Student: What surface does this 64-residue minibinder cover on its target, a Crp/Fnr family transcriptional regulator from Photobacterium?

Target: MTSPLAQFLELHGADPATIEQALNLAEPLELPTRHILINQGEPATQAYFLLDGLCHACYLTADGEAITRDFYWEQELLIGFESLLTEEGSPYLLETLSACQILTLPIDLILRWREHSPELYMALTERQLLFREQKEQFMRLYSPARRYALFTDSLGELAGAISEPQLASFLGLTLSQLNSLKRHLSKTSS

Starting binder: SRRRRRIKIFLLYMKVMMAKESGGGNKEPLKRKVKSIIDKAKANDDPLDPTEEAALKKMLEMLS

The predicted pose of the binder on its target:
Amino acid sequence: MTSPLAQFLELHGADPATIEQALNLAEPLELPTRHILINQGEPATQAYFLLDGLCHACYLTADGEAITRDFYWEQELLIGFESLLTEEGSPYLLETLSACQILTLPIDLILRWREHSPELYMALTERQLLFREQKEQFMRLYSPARRYALFTDSLGELAGAISEPQLASFLGLTLSQLNSLKRHLSKTSS
Amino acid sequence: SRRRRRIKIFLLYMKVMMAKESGGGNKEPLKRKVKSIIDKAKANDDPLDPTEEAALKKMLEMLS
């Protein structure tokens, strides 16, 4: 039987014994939309493999705003590395944005991979590092207007699929900045 | 749902664009996600509309 989790782990260098252990420990969970998987400030005690659905990670500011860190969907293993590595509470909230089907894994399994399946652990951490660097470059090397333009040049009506606050947050803009950019581009698209 | 698929296509495109603009990164996970969306549309008999098709095609070209 070919599990999506088994396929994911194999792709990232897990040997058969490591895969079997993960499958034996995996527990299915069905969650409604807007269910919190990791609270900001609390330790991450589980990792989550998305079988179906959509999640986001975001930072909650003191003013109660949510700044999008990332979005996740099927075939992603969500690991709170920051909490795991620092032994402190998570710097972000992880939350479902749709009904989700998930496999949960105990976080101690990730620590076992670090010691006993280092190729797998390295693949997962390197993937995270590279994505974080790509996001860092996007946010630092591009002006707000340029970041928005890259989005609108290619996606048009697909942009309506997410809320404006989420889009603004993902692009590193305030909602006011996003609205201002939308008005300027709307005027020039005649 | 169609709305949910469009959200995924949008978010995937953002990740593909960031990977392209940074000049690096492992493109294979992104290619697999593009193909997964295409395969699910076929398996569920829920054909991609022209907008979705154009976006996915563009992503594959950017990742090639």
């Amino acid at each position: 039987m070919t599990s999506p989790l088994a396929q994911f782990l194999e792709l990232h260098g897990a040997d058969p014994a490591t895969i079997e252990q993960a499958l034996n420990l995996a527990e299915p969970l069905e969650l409604p939309t807007r269910h919190i998987l990791i609270n900001q400030g609390e330790p991450a005690t589980q990792a989550y493999f998305l079988l179906d659905g959509l999640c986001h990670a975001c930072y909650l500011t003191a003013d109660g705003e949510a700044i999008t860190r990332d979005f996740y969907w099927e075939q992603e293993l969500l690991i709170g590395f920051e909490s795991l590595l620092t032994e402190e509470g998570s710097p972000y909230l992880l939350e479902t944005l749709s009904a989700c089907q998930i496999l949960t894994l105990p976080i101690d399994l990730i620590l076992r991979w670090r010691e006993h399946s280092p190729e797998l652990y390295m693949a997962l951490t390197e993937r995270q590092l590279l994505f974080r660097e790509q996001k860092e470059q996007f946010m630092r090397l591009y002006s707000p207007a340029r970041r928005y333009a890259l989005f609108t040049d290619s996606l048009g009506e697909l942009a309506g699929a997410i809320s404006e606050p989420q889009l603004a947050s993902f692009l590193g803009l305030t909602l006011s900045q996003l609205n201002s950019l939308k008005r300027h581009l709307s005027k020039t698209s005649s | 749902s169609r709305r949910r698929r469009r959200i995924k296509i949008f978010l995937l495109y953002m990740k593909v664009m960031m990977a392209k603009e940074s000049g690096g990164g492992n493109k294979e996970p992104l290619k697999r996600k593009v193909k997964s969306i295409i395969d699910k549309a076929k398996a569920n008999d829920d054909p991609l509309d022209p907008t979705e098709e154009a976006a996915l095609k563009k992503m594959l070209e950017m990742l090639s």

Tutor: Its first helix lies across aromatic and aliphatic side chains, and its second runs beside an acidic strand and loop. All structures and outcomes here are predictions, untested by experiment. Each design is made from the current lead, initially the starting binder, and its swaps carry forward only if it does better.

Student: Give me a call on K33E+K58Q: keep, cut, or indifferent?

Tutor: Cut; predicted binding worsens. Binder K33 had a salt bridge to target E76 and a hydrogen bond to the E74 backbone, while binder K58 bonded to target S154. Glutamate plausibly suits that acidic patch poorly, but the variant cannot be placed reliably, so its contacts are unknown.

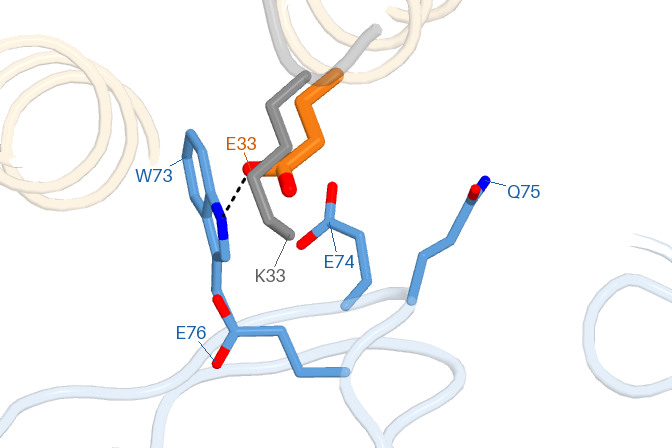
K33E beside target W73, E74 and E76, with the old side chain gray, the new one orange and target residues blue. The close-ups each come from a single predicted structure, whose polar contacts are dashed; some don't hold up in repeat predictions, and the text doesn't count them.

Student: Is it correct that T51Y+K58S outperforms the current lead?

Tutor: No, it is predicted to underperform. In the third helix, binder T51 and K58 hydrogen-bonded to target E157 and S154, respectively. Losing those bonds could matter, though the new binding arrangement is too uncertain to tell.

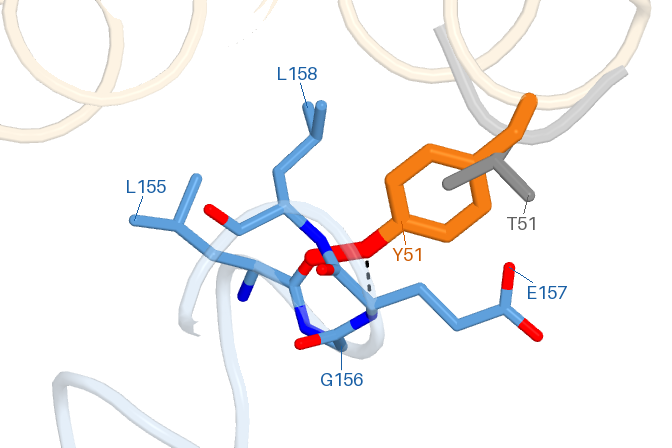
T51Y near target E157 and L158.

Student: How does I7L+P29Y change affinity?

Tutor: It is expected to rise greatly, making this the current lead. In the second helix, binder P29 touched only target R127, whereas tyrosine also reaches H12 and F131. Binder L7 keeps target A161 and I162 and adds L54. The ring probably covers surface that proline left bare, but the swaps share the credit.

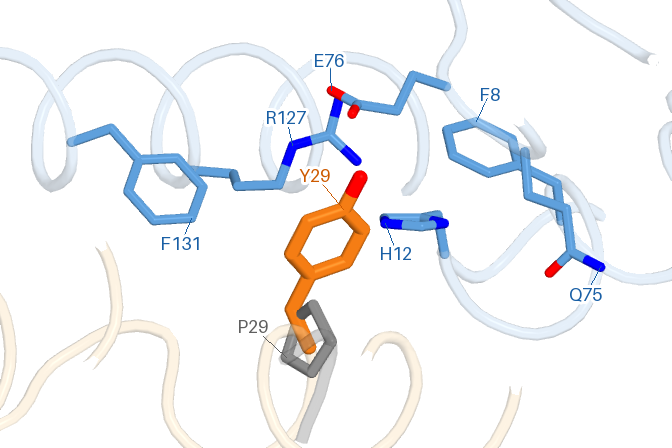
P29Y among target H12, R127 and F131.

Student: In what direction, if any, would L11F+R32F move binding?

Tutor: Upward in the predictions, so both carry forward. Binder F11 retains target F71 and W73 and adds I162 and F170. Binder F32 keeps arginine's contact with the target's own L11 and adds Q7 and Q75, while binder Y29 gains target F8 and L11. Fuller packing at either site could explain the gain.

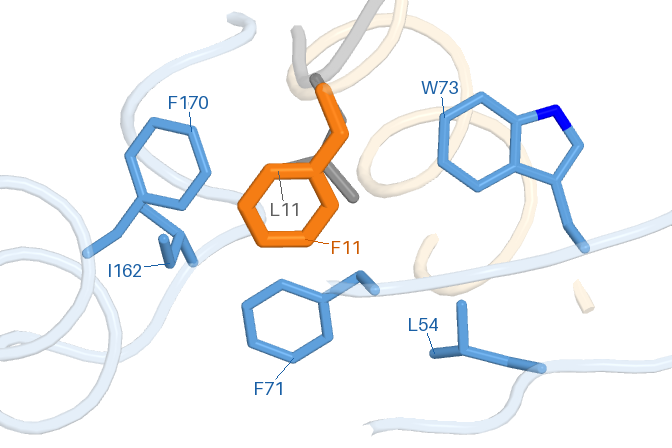
L11F among target F71, W73, I162 and F170.

Student: Keep, cut, or indifferent on F11W+K15A+A55N?

Tutor: Cut; modelled binding worsens sharply. Alanine removes binder K15's salt bridge to target D70 and only grazes F131. Binder W11 trades target I162 for Q166, and binder N55 settles against target L158. The lost charge and the bulkier ring are both plausible causes.

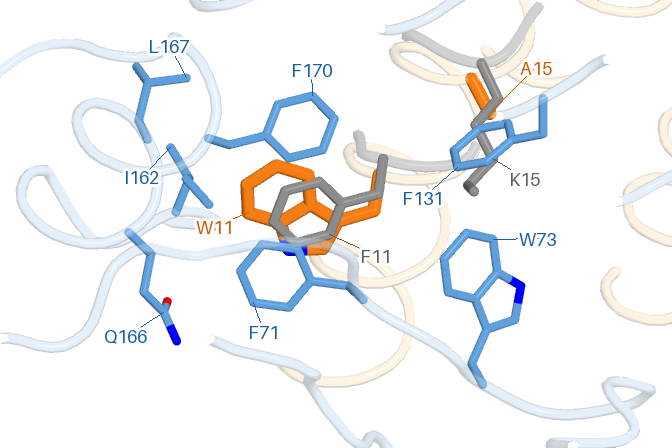
F11W+K15A near target F71, W73, F131 and Q166.

Student: Does F11E+S22N outperform the current lead?

Tutor: No, predicted performance is on par, so the lead stays. Binder E11 gives up target F71 and I162 and sits near the negative E76, but keeps F170 and hydrogen-bonds to W73. Binder N22 rests against target Q137. These contacts may offset the losses, so a ring at binder position 11 does not appear essential.

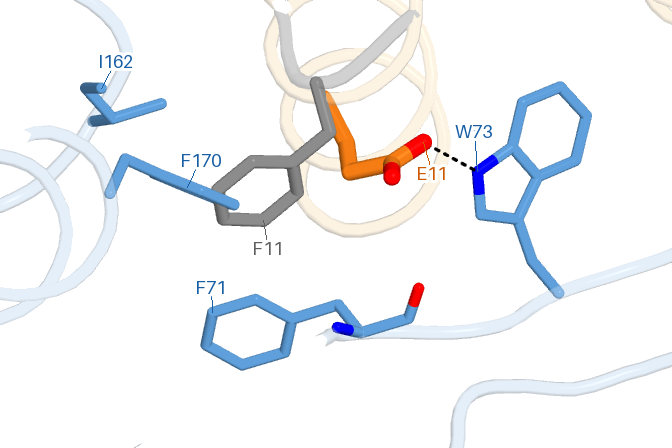
F11E beside target F71, W73 and F170.

Student: What does K15R+S36N do to affinity?

Tutor: It probably raises it, by the predictions, and this becomes the current lead. Binder K15 paired with target D70; arginine instead pairs with E76, hydrogen-bonds to the F71 backbone and lies against W73 and F131. Its flat, charged tip seems suited to a site both acidic and aromatic. Binder N36 also meets target Q75 more fully than serine did, and may contribute.

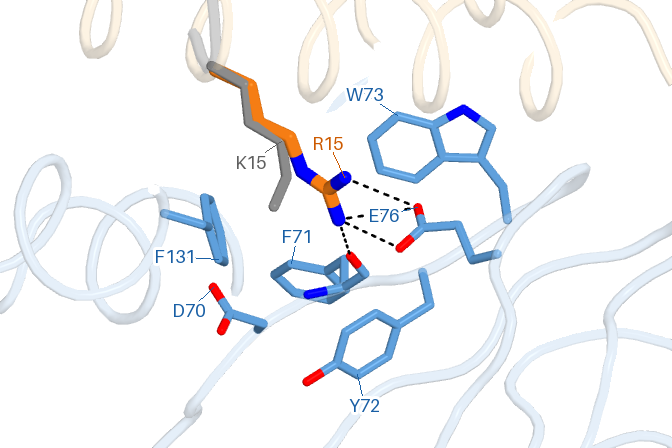
K15R among target D70, F71, W73, E76 and F131.

Student: Which way, if any, would F10A+M17V+S22A move binding?

Tutor: Upward, as computed, and all three carry forward. Binder F10 touched target F151, L155, L158 and I162, of which alanine keeps only F151. However, binder R6 and I9 now reach target L155, and binder L7 reaches target F151. Binder V17 and A22 retain target L150 and Q134, respectively. Smaller side chains may let the first helix seat differently.

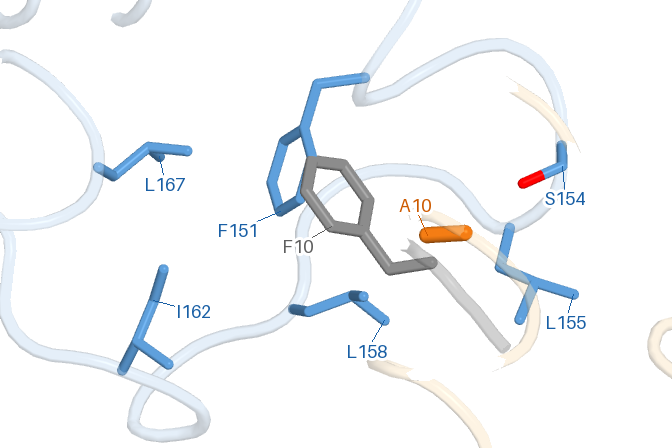
F10A near target F151, L155, L158 and I162.

Student: What is your call on A19G+E21D+Y29D?

Tutor: Cut; predicted binding is much worse. Binder D29 gains a salt bridge to target R127, but loses tyrosine's contacts with target F8, L11 and the Q75 backbone, and approaches the negative E76. Shortening binder E21 breaks its links to target Y142 and R146. Binder G19, like alanine, only brushes target Q134 and may loosen the helix. The new salt bridge apparently cannot repay all that.

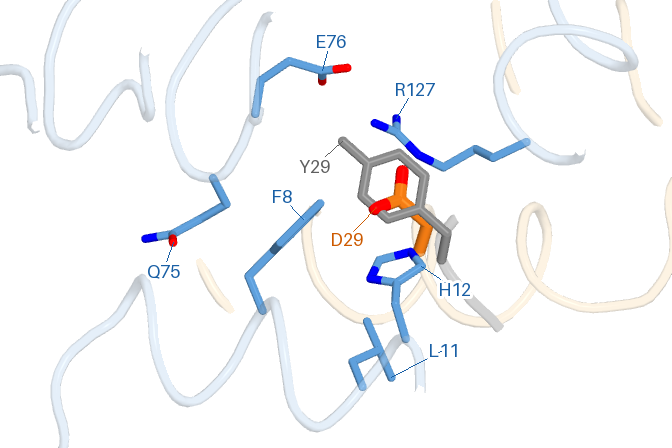
Y29D among target F8, L11, E76 and R127.

Student: Is it fair to say R3Y+L7A+A19Q beats the current lead?

Tutor: No, they are about level in the predictions, and the lead stands. Binder A7 loses leucine's packing with target F151 and I162 and scarcely reaches A161. Meanwhile binder Y3 firms up a faint contact with target A159, binder F11 regains target I162, and binder Q19 stays marginal. Gains and losses may cancel.

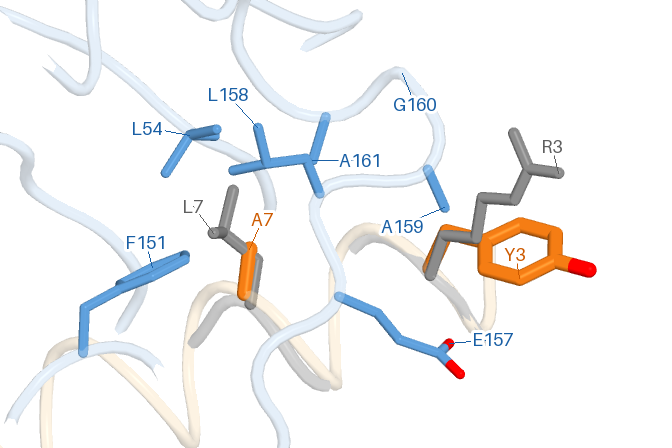
R3Y+L7A near target F151, A159 and A161.

Student: How does R6Y+K33E change affinity?

Tutor: It is expected to fall steeply. Binder K33 lay against target W73, bonded to the E74 backbone and paired with E76. Glutamate loses all of this and puts a negative charge beside that acid. Binder Y6 keeps target L155 and adds L158, so suspicion falls on K33E, which also featured in an earlier loss, though never alone.

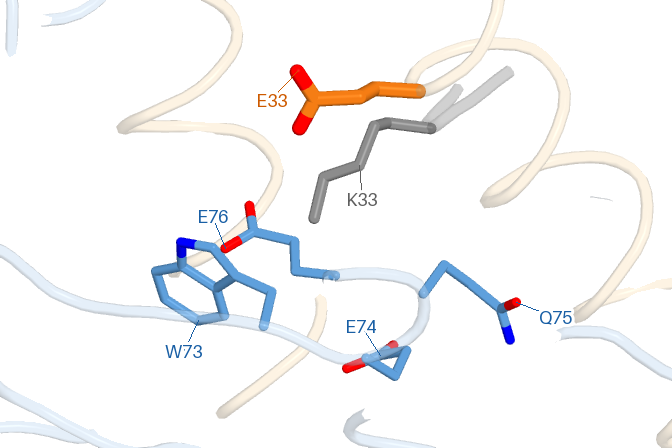
K33E facing target W73, E74 and E76.

Student: In what direction would R3E+F32M+N36D move binding?

Tutor: Far downward, as modelled. Binder D36 still touches target Q75 but brings negative charge close to E74. Binder M32 loses the ring's contact with target Q7, and binder E3 loses arginine's faint hold on the target loop around G160. Repulsion and thinner packing are reasonable explanations that this design cannot separate.

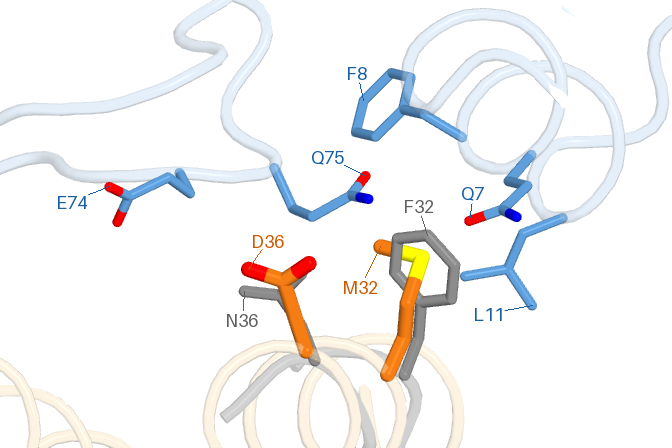
F32M+N36D beside target Q7, F8, E74 and Q75.

Student: Keep, cut, or indifferent on R3E+M18Y+F32Y?

Tutor: Cut; computed binding worsens. Binder Y18 keeps methionine's contacts with target K135 and F138 and adds F131, Q134 and F170, including a backbone hydrogen bond. Yet binder Y32 loses target Q7, binder E3 has no stable partner, and binder L7 leaves target F151 and A161. Extra contacts at one position need not improve the whole interface.

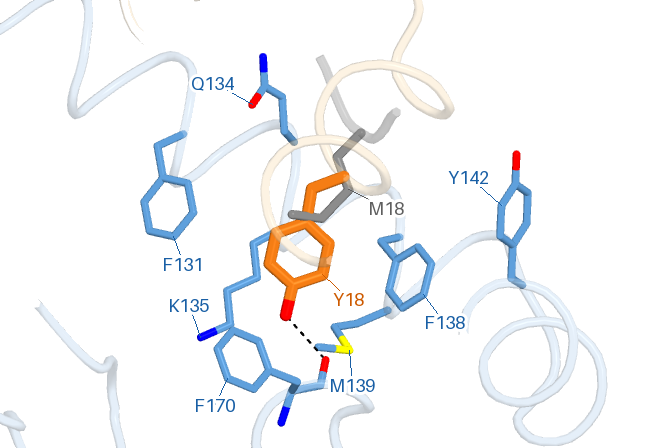
M18Y among target F131, K135, F138 and F170.

Student: Does I9M+V17M outperform the current lead?

Tutor: No, it is predicted to bind less well. Binder I9 rested on target L155, whereas methionine only skims L158. Binder M17 touches target L150 just as valine did. Binder L7 and A10 both lose target F151, suggesting that the helix slips from its favored seating.

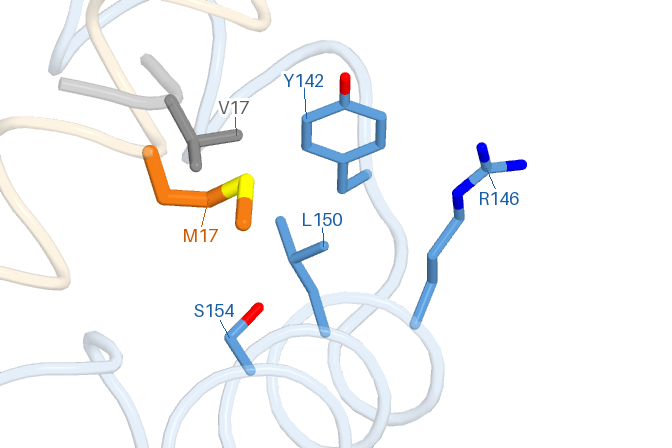
V17M near target R146, L150 and S154.

Student: How does L7M+Y13R affect affinity?

Tutor: It probably lowers it, going by the predictions. Binder M7 exchanges target F151 for L54. Binder Y13 lay across target L150, D153 and S154; arginine forms a salt bridge with D153 and bonds to the L150 backbone, but covers less of that helix. The lost packing may outweigh those polar gains.

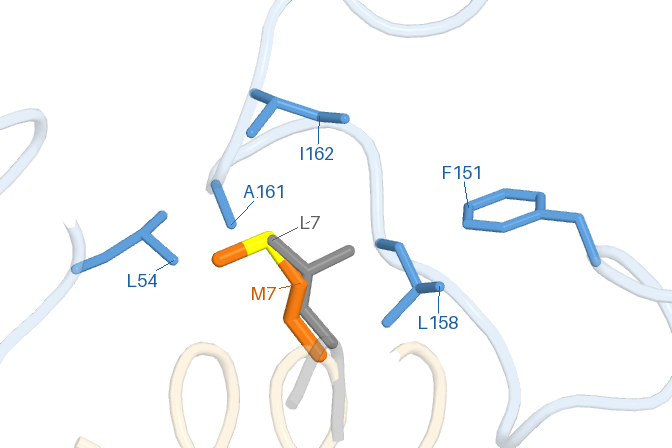
L7M among target L54, F151, A161 and I162.

Student: Which way would I9L+A10G move binding?

Tutor: Downward, as predicted. Binder L9 loses isoleucine's contact with target L155, and binder G10 lacks the methyl group that met target F151, only brushing S154 and L155. Glycine also tends to destabilize helices, which may add to the cost.

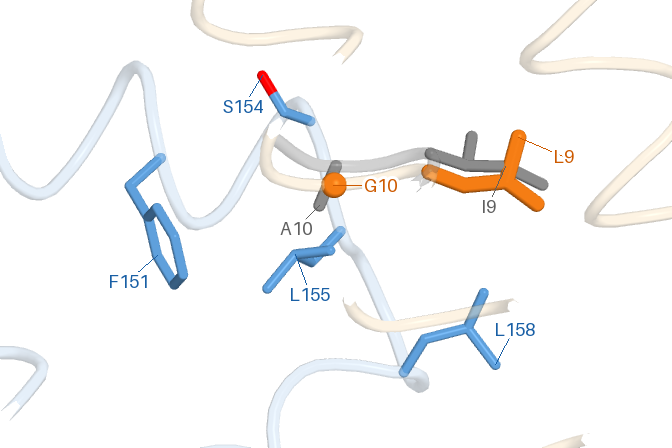
I9L+A10G beside target F151, S154 and L155.

Student: Give me a call on Y13E+A22V.

Tutor: Cut; expected binding drops substantially. Binder E13 hydrogen-bonds to target S154, but replaces tyrosine's packing with a negative charge near D153. Binder V22 adds target Q137 to Q134, while nearby binder N26 loses target R127. Repulsion, the missing ring and a disturbed loop could all contribute.

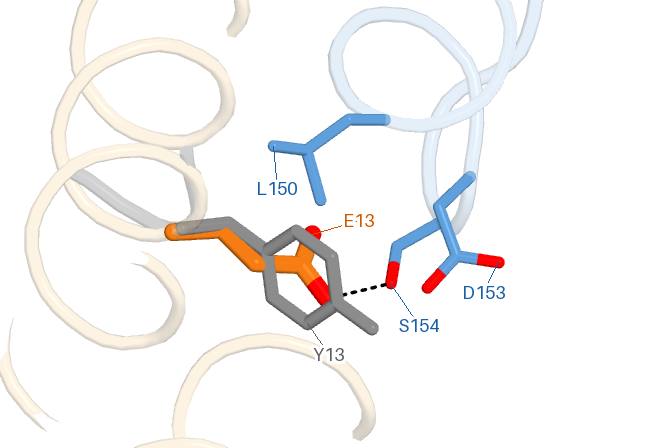
Y13E beside target L150, D153 and S154.

Student: Which design is best overall?

Tutor: The one carrying I7L+F10A+L11F+K15R+M17V+S22A+P29Y+R32F+S36N. It is predicted to bind far better than the start, with a confidently modelled interface.

Final binder: SRRRRRLKIAFLYMRVVMAKEAGGGNKEYLKFKVKNIIDKAKANDDPLDPTEEAALKKMLEMLS

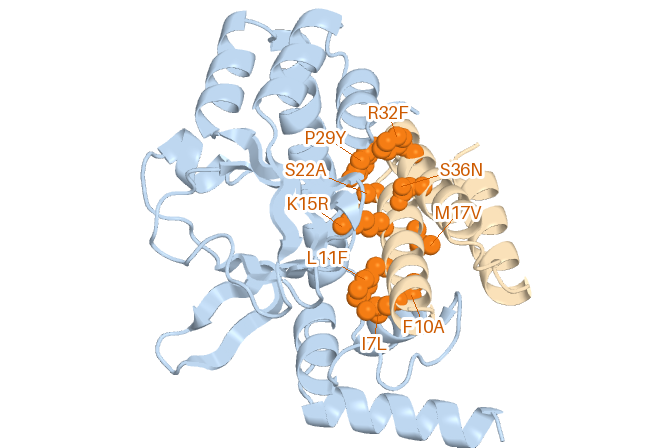
The final complex, with the target pale blue, the binder pale orange and side chains that differ from the start as orange spheres.

Student: So what does this target want from a binder?

Tutor: The swaps came in groups, so preferences at single positions are inferences. The predictions favor positive side chains facing target E74 and E76, supplied by binder K8, R15, K33 and K40, with neutral N36 alongside. They favor rings at binder Y29 and F32 over target F8 and L11, and at binder Y13 along target L150 to S154.

Along the first helix, they favor a close nonpolar fit: binder I9 against target L155, small binder A10 against target F151, and binder V17 against target L150. Binder F11, M14 and M18 cover the target's central aromatic residues, and binder E21 is long enough to reach target Y142 and R146. Binder positions 7 and 11 tolerate some very different side chains, at least alongside other swaps.

The predictions disfavor designs with acids at binder positions 13, 29, 33 or 36, each near a target acid, as well as those that put glycine in the first helix or strip position 15 of its positive side chain.